# A nanobody against a cupin domain from Campylobacterales

A methionine on a surface strand, its flexible, greasy side chain within reach of a binder, was the most distinctive feature of this site. It belonged to our target, a cupin domain-containing protein from Campylobacterales. Every structure and every change in binding you will meet here came from computation, not from measurement.

The target: MNIFENLNIPKVGENFEALYEKDGILIERIISSDTPDIKEYSQPYDEWLVLLKGEATLEINHEMILLEVGDTKLIKKDTPHKVISTKKGTIWLCIHLKNR

The starting nanobody: QVQLVESGGGLVQAGGSLRLSCTASGRTSYIVVLAWFRQAPGKEREFLATVNLRIEKTYYMDSVKGRFTISRDKGKNTVYLQMDSLKPEDTAVYYCTAILNRRLRGQYWGQGTQVTVSS

Numbering runs sequentially along each chain, without an antibody scheme. That methionine was target M64. The binder's CDR1, CDR3 and framework gathered around it and nearby L66, while CDR2 faced target D34, E55 and the stretch from I84 to K87. Mutations always refer to the binder, and each candidate was built from and compared with the current lead.

## K57A

We begin in CDR2, where K57 formed a salt bridge with target D34 and hydrogen-bonded to its backbone and to T35. With alanine there, the candidate was predicted to bind worse. A57 made no lasting contact, so the likely cost was letting go of that target loop altogether.

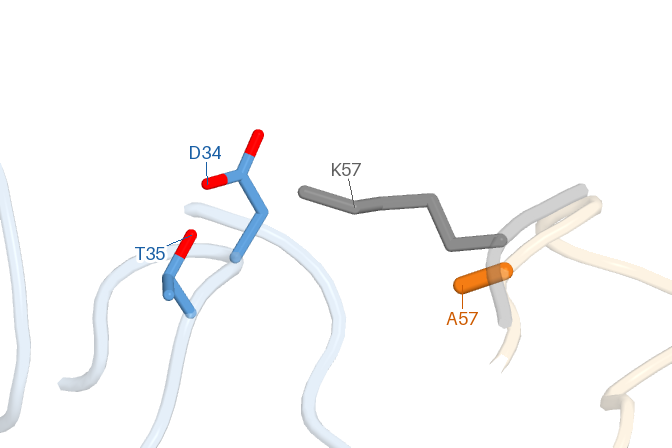
Binder K57A near target D34 and T35, with the old side chain gray, the new one orange and target residues blue. Here and below, any dashes link polar atoms that lie close in one sampled model; the text goes by what most predictions agree on, which may be fewer bonds.

## N101Y

In CDR3, N101 only grazed target L66 and E68. Tyrosine left predicted binding essentially unchanged, and the starting design stayed. The ring grazed the same residues, apparently finding no useful surface to cover.

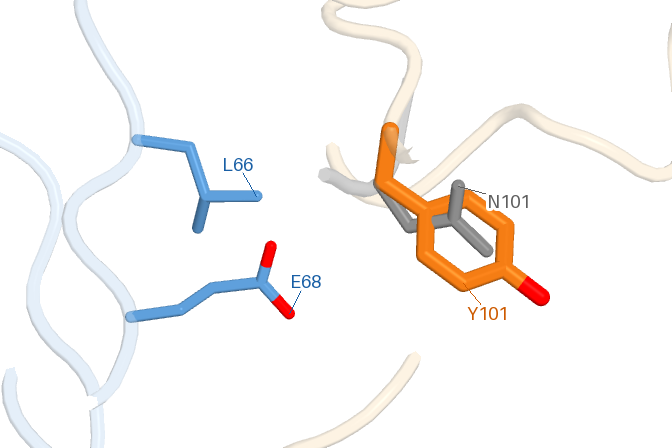
Binder N101Y near target L66 and E68.

## A35T

A35, in CDR1, rested against target M64. The threonine candidate performed about equally in silico and was not kept. T35 still touched M64, suggesting room for a slightly larger side chain but no reward for it.

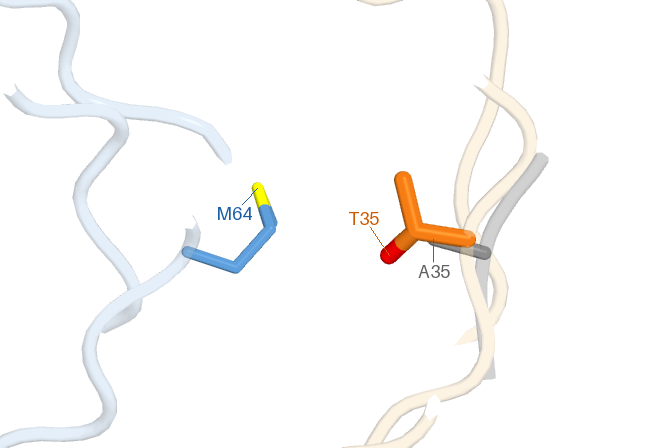
Binder A35T near target M64.

## I99L

I99, in CDR3, lay across target M64 and L66. Leucine brought a predicted gain and became the current lead. It held those contacts and also reached target I65. Moving the branch outward along the side chain may have improved the hydrophobic fit in this version of the loop.

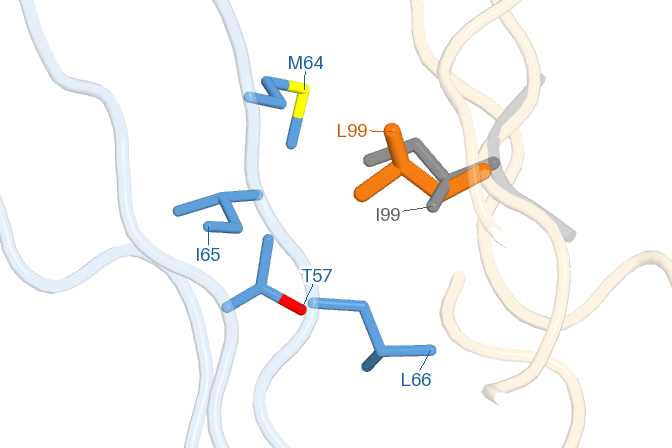
Binder I99L near target T57, M64, I65 and L66.

## Y59T

Back in CDR2, Y59 covered target P36, I38 and S85 and hydrogen-bonded to the D34 backbone. Threonine underperformed in silico. It settled against target I84 and bonded to its backbone, but probably could not replace the ring's long reach. Binder K57 also lost its salt bridge.

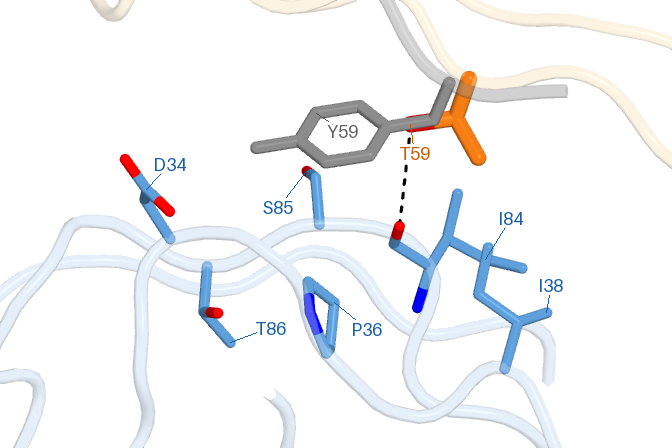
Binder Y59T near target D34, P36, I38, I84, S85 and T86.

## V33T/N52K/N101F

V33 in CDR1 brushed target T57, M64 and L66, N52 in CDR2 hydrogen-bonded to E55, and N101 remained peripheral. This candidate was expected to be a much weaker binder. K52 gained a salt bridge with E55 and contact with S85, while T33 and F101 hardly engaged. Binder I55 came away from target T86 and K87, so lysine may have disturbed CDR2, though no mutation was isolated.

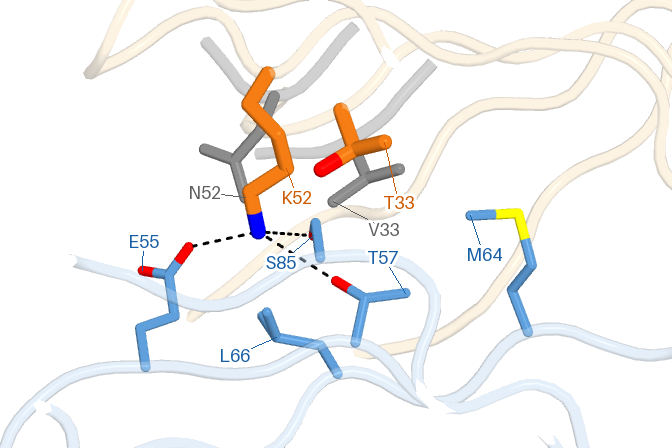
Binder N52K and V33T near target E55, T57, M64, L66 and S85.

## L99I/N101P/R105G

All of these lay in CDR3: L99 covered target M64 through L66, N101 skimmed L66 and E68, and R105 paired with D71. The candidate outperformed the current lead in silico and replaced it. P101 now sat against L66 and E68, while I99 gave up I65 and G105 lost the salt bridge. Binder R102 shifted to target I65 and the T72 backbone. Proline may have set the loop in a favorable shape, but the credit belongs to the combination.

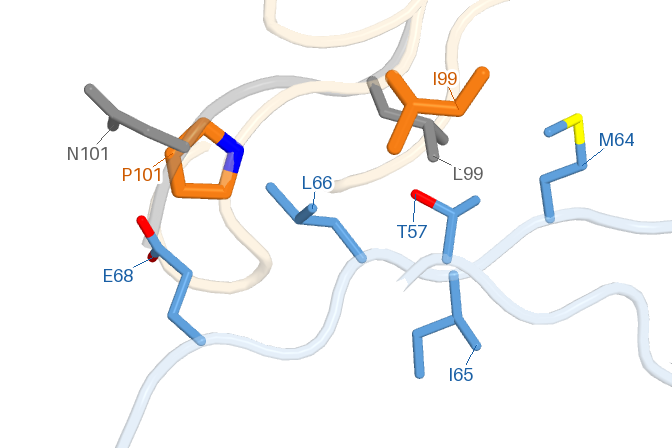
Binder L99I and N101P near target T57, M64, I65, L66 and E68.

## R102L

R102 now leaned on target I65 and hydrogen-bonded to the T72 backbone. Leucine made no appreciable difference to predicted binding and was not adopted. It kept only the I65 contact, suggesting that the charge and hydrogen bond contributed little overall.

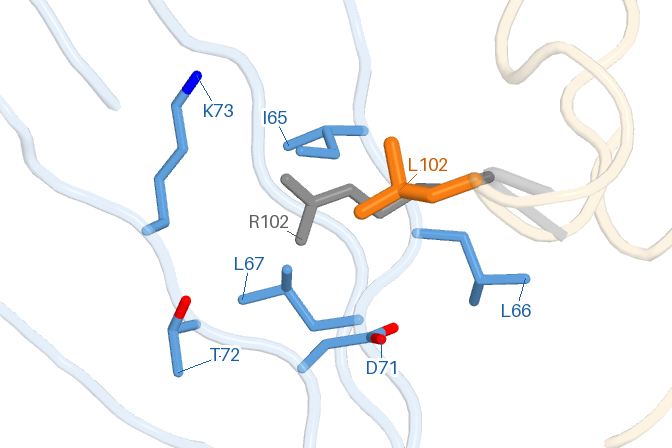
Binder R102L near target I65, L66, L67, D71, T72 and K73.

## K57P/Y59V/L100V

K57 and Y59 held the target loop around D34, while L100 in CDR3 just brushed L66. The result was a predicted loss. P57 scarcely reached D34, V59 touched only I84, and V100 stayed marginal. Releasing that loop was the likeliest cause, in line with the single mutations at 57 and 59.

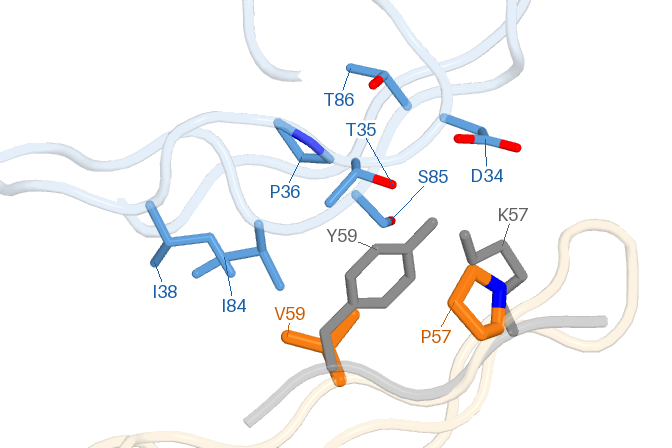
Binder Y59V and K57P near target D34, T35, P36, I38, I84, S85 and T86.

## V32I/T50A/K57N

V32 in CDR1 touched target L66, T50 in CDR2 touched I84, and K57 still gripped D34 and T35. Predicted to bind better, this candidate became the current lead. I32 stayed on L66, and A50 drew back from I84 as binder Y59 moved onto it. N57 lost the salt bridge but, unlike alanine, kept the hydrogen bond to the D34 backbone. That bond may matter more than charge, although no single mutation could claim the gain.

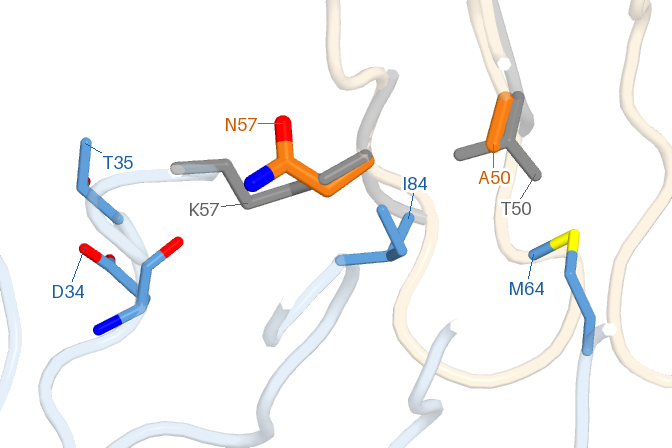
Binder K57N and T50A near target D34, T35, M64 and I84.

## N52Y/I55G/R102W

N52 hydrogen-bonded to target E55 and S85, binder I55 lay against E55, T86 and K87, and R102 contacted I65 and T72, near positively charged K73. A large predicted loss followed. Y52 retained E55 but not S85, G55 lost its contacts, and W102 merely grazed D71. Stripping nonpolar contact from both loops plausibly contributed.

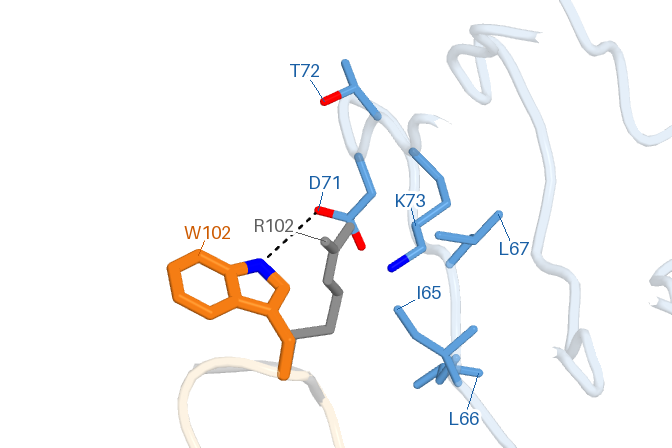
Binder R102W near target I65, L66, L67, D71, T72 and K73.

## I32N/R54Y/Q107D

I32 touched target L66, R54 in CDR2 formed salt bridges with E55 and E68, and Q107 in CDR3 contacted E63 and M64. This candidate was expected to be a weaker binder. N32 stayed against L66, but Y54 disengaged, and D107 placed a negative charge beside E63. Each change looked chemically unfavorable at this greasy, acid-rimmed patch, and their shares could not be separated.

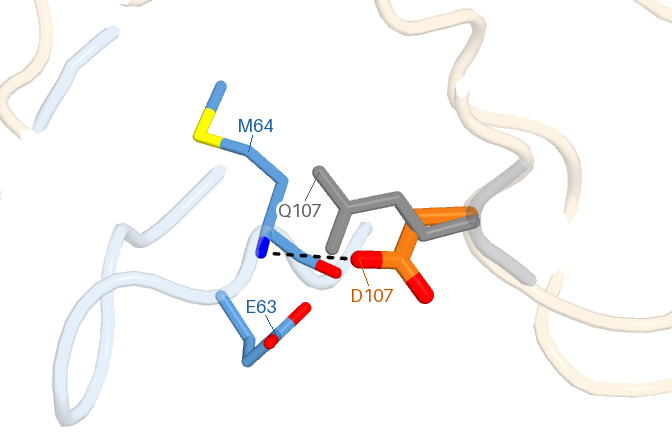
Binder Q107D near target E63 and M64.

## T97D/I99L/R102F

Within CDR3, T97 skimmed target M64, I99 covered M64 and L66, and R102 held I65 and T72. Together the mutations underperformed in silico. L99 added target T57 and I65, but F102 lost contact and D97 put a charge near the methionine. Those costs may have outweighed any benefit from leucine.

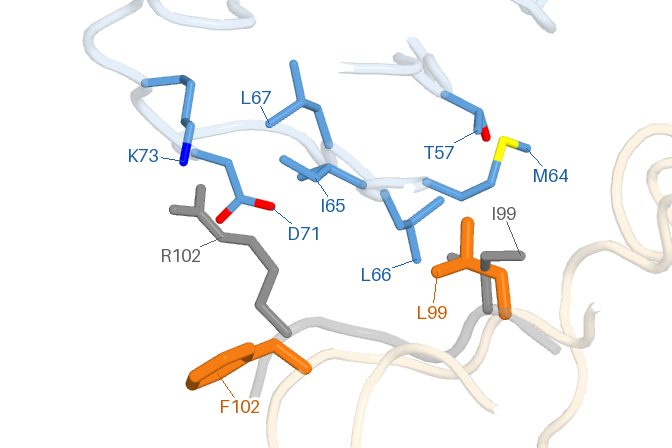
Binder I99L and R102F near target T57, M64, I65, L66, L67, D71 and K73.

## I32V/I55F/P101S

I32 rested on target L66, I55 on E55, T86 and K87, and P101 on L66 and E68. Binding was predicted to be far worse. V32 and F55 kept the same partners, while S101 traded proline's contacts for a hydrogen bond to E68. A looser CDR3 or an awkward phenylalanine could be responsible, but the contacts hardly explained so large a drop.

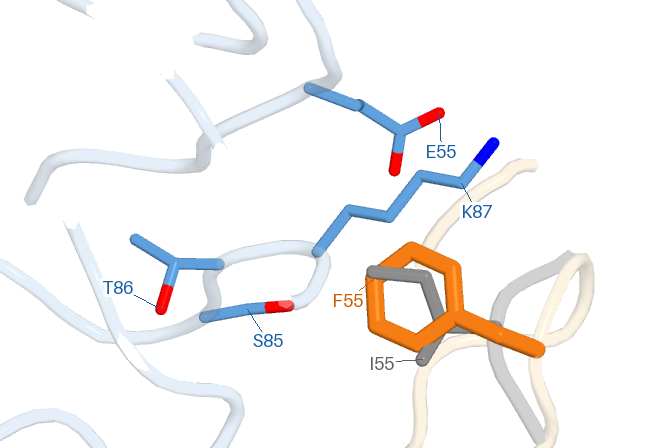
Binder I55F near target E55, S85, T86 and K87.

## N57D/Y59T/Q107T

N57 bonded to the target's D34 backbone, Y59 covered P36, I84 and S85, and Q107 lay along E63 and M64. The candidate underperformed badly in silico. D57 lost its hydrogen bond and brought acid near acid, T59 touched only I84, and T107 kept just its bond to the M64 backbone. Once again, losing hold of the D34 loop probably contributed.

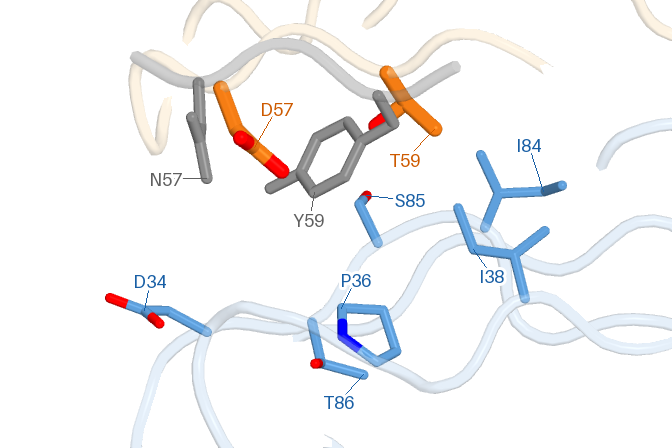
Binder Y59T and N57D near target D34, P36, I38, I84, S85 and T86.

## I32V

Here I32, against target L66, was changed alone. Predicted binding held steady, and isoleucine stayed. Valine made the same contact, which suggests that position 32 drove neither the earlier gain with V32I nor the drop with I32V/I55F/P101S.

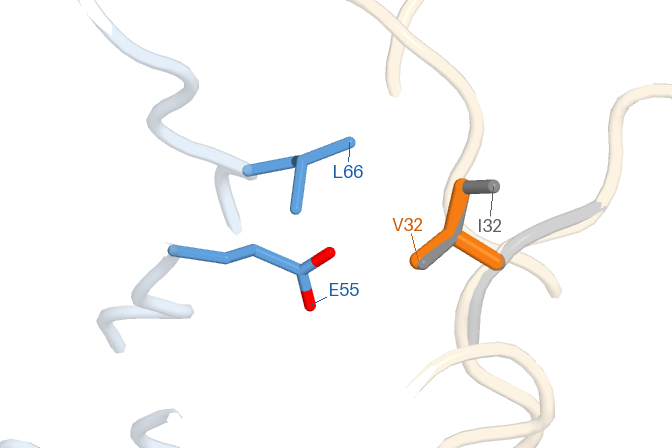
Binder I32V near target E55 and L66.

## L100Y

L100 had only a glancing contact with target L66. Tyrosine was expected to bind about as well and was not kept. It was equally peripheral, so this position probably contributed little directly.

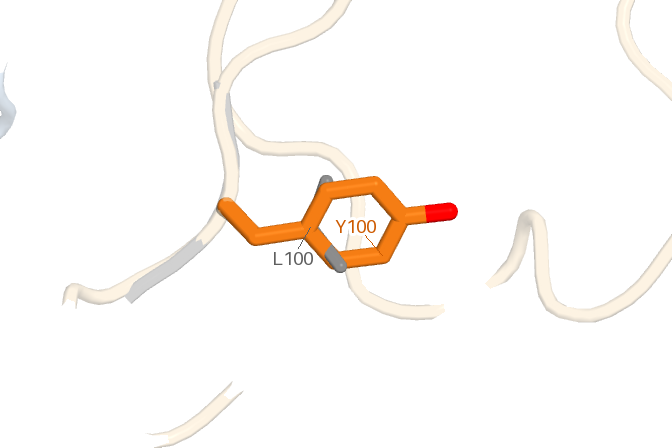
Binder L100Y, with no target residue close enough to be drawn.

## I32V/R54K/R102Q

I32 touched target L66, R54 bridged E55 and E68, and R102 met I65 and T72. The prediction was neither gain nor loss, leaving the current lead in place. V32 kept L66, K54 kept the E55 salt bridge, and Q102 retained I65 while hydrogen-bonding to D71 and the L66 backbone. These replacements apparently preserved enough of the original chemistry.

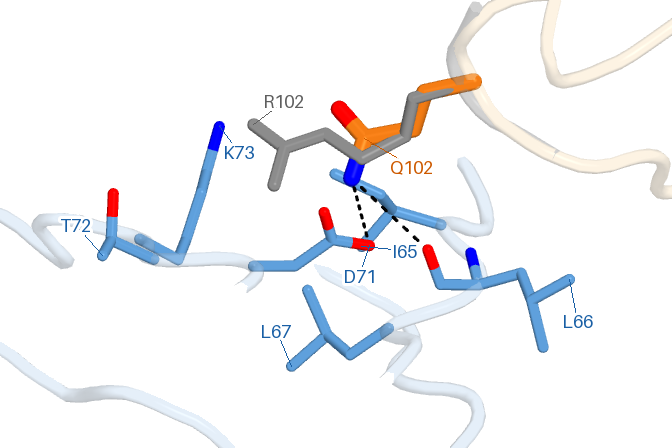
Binder R102Q near target I65, L66, L67, D71, T72 and K73.

## The resulting design

The best design overall carried V32I/T50A/K57N/N101P/R105G, with position 99 back at isoleucine. It was predicted to bind far better than the start, with a confidently modelled interface.

Its sequence: QVQLVESGGGLVQAGGSLRLSCTASGRTSYIIVLAWFRQAPGKEREFLAAVNLRIENTYYMDSVKGRFTISRDKGKNTVYLQMDSLKPEDTAVYYCTAILPRRLGGQYWGQGTQVTVSS

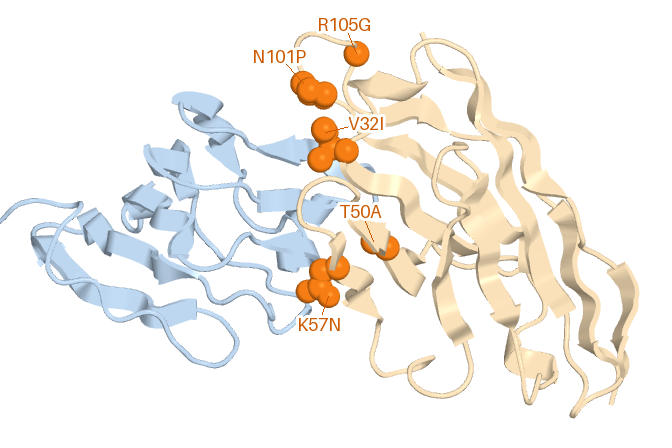
The whole final complex, with the target pale blue, the binder pale orange and side chains that differ from the start as orange spheres.

## What this target wants

The predictions favored nonpolar cover for target M64 and L66, supplied by binder A35, framework F37, valine or isoleucine at 32, and isoleucine or leucine at 99. Proline at 101 and glycine at 105 belonged to the preferred CDR3, although they were never tested separately. Position 102 tolerated arginine, leucine or glutamine, all touching target I65.

In CDR2, the predictions favored tyrosine at 59 and a side chain at 57 that donates a hydrogen bond to the target's D34 backbone. Less certainly, they favored N52, I55 and a positive charge at 54 facing target E55.

The clearest changes to avoid were alanine at 57 and a small residue at 59. Acids beside target D34, E63 or M64, and aromatic rings at binder 102, appeared only in combinations predicted to bind worse, so they deserve caution too.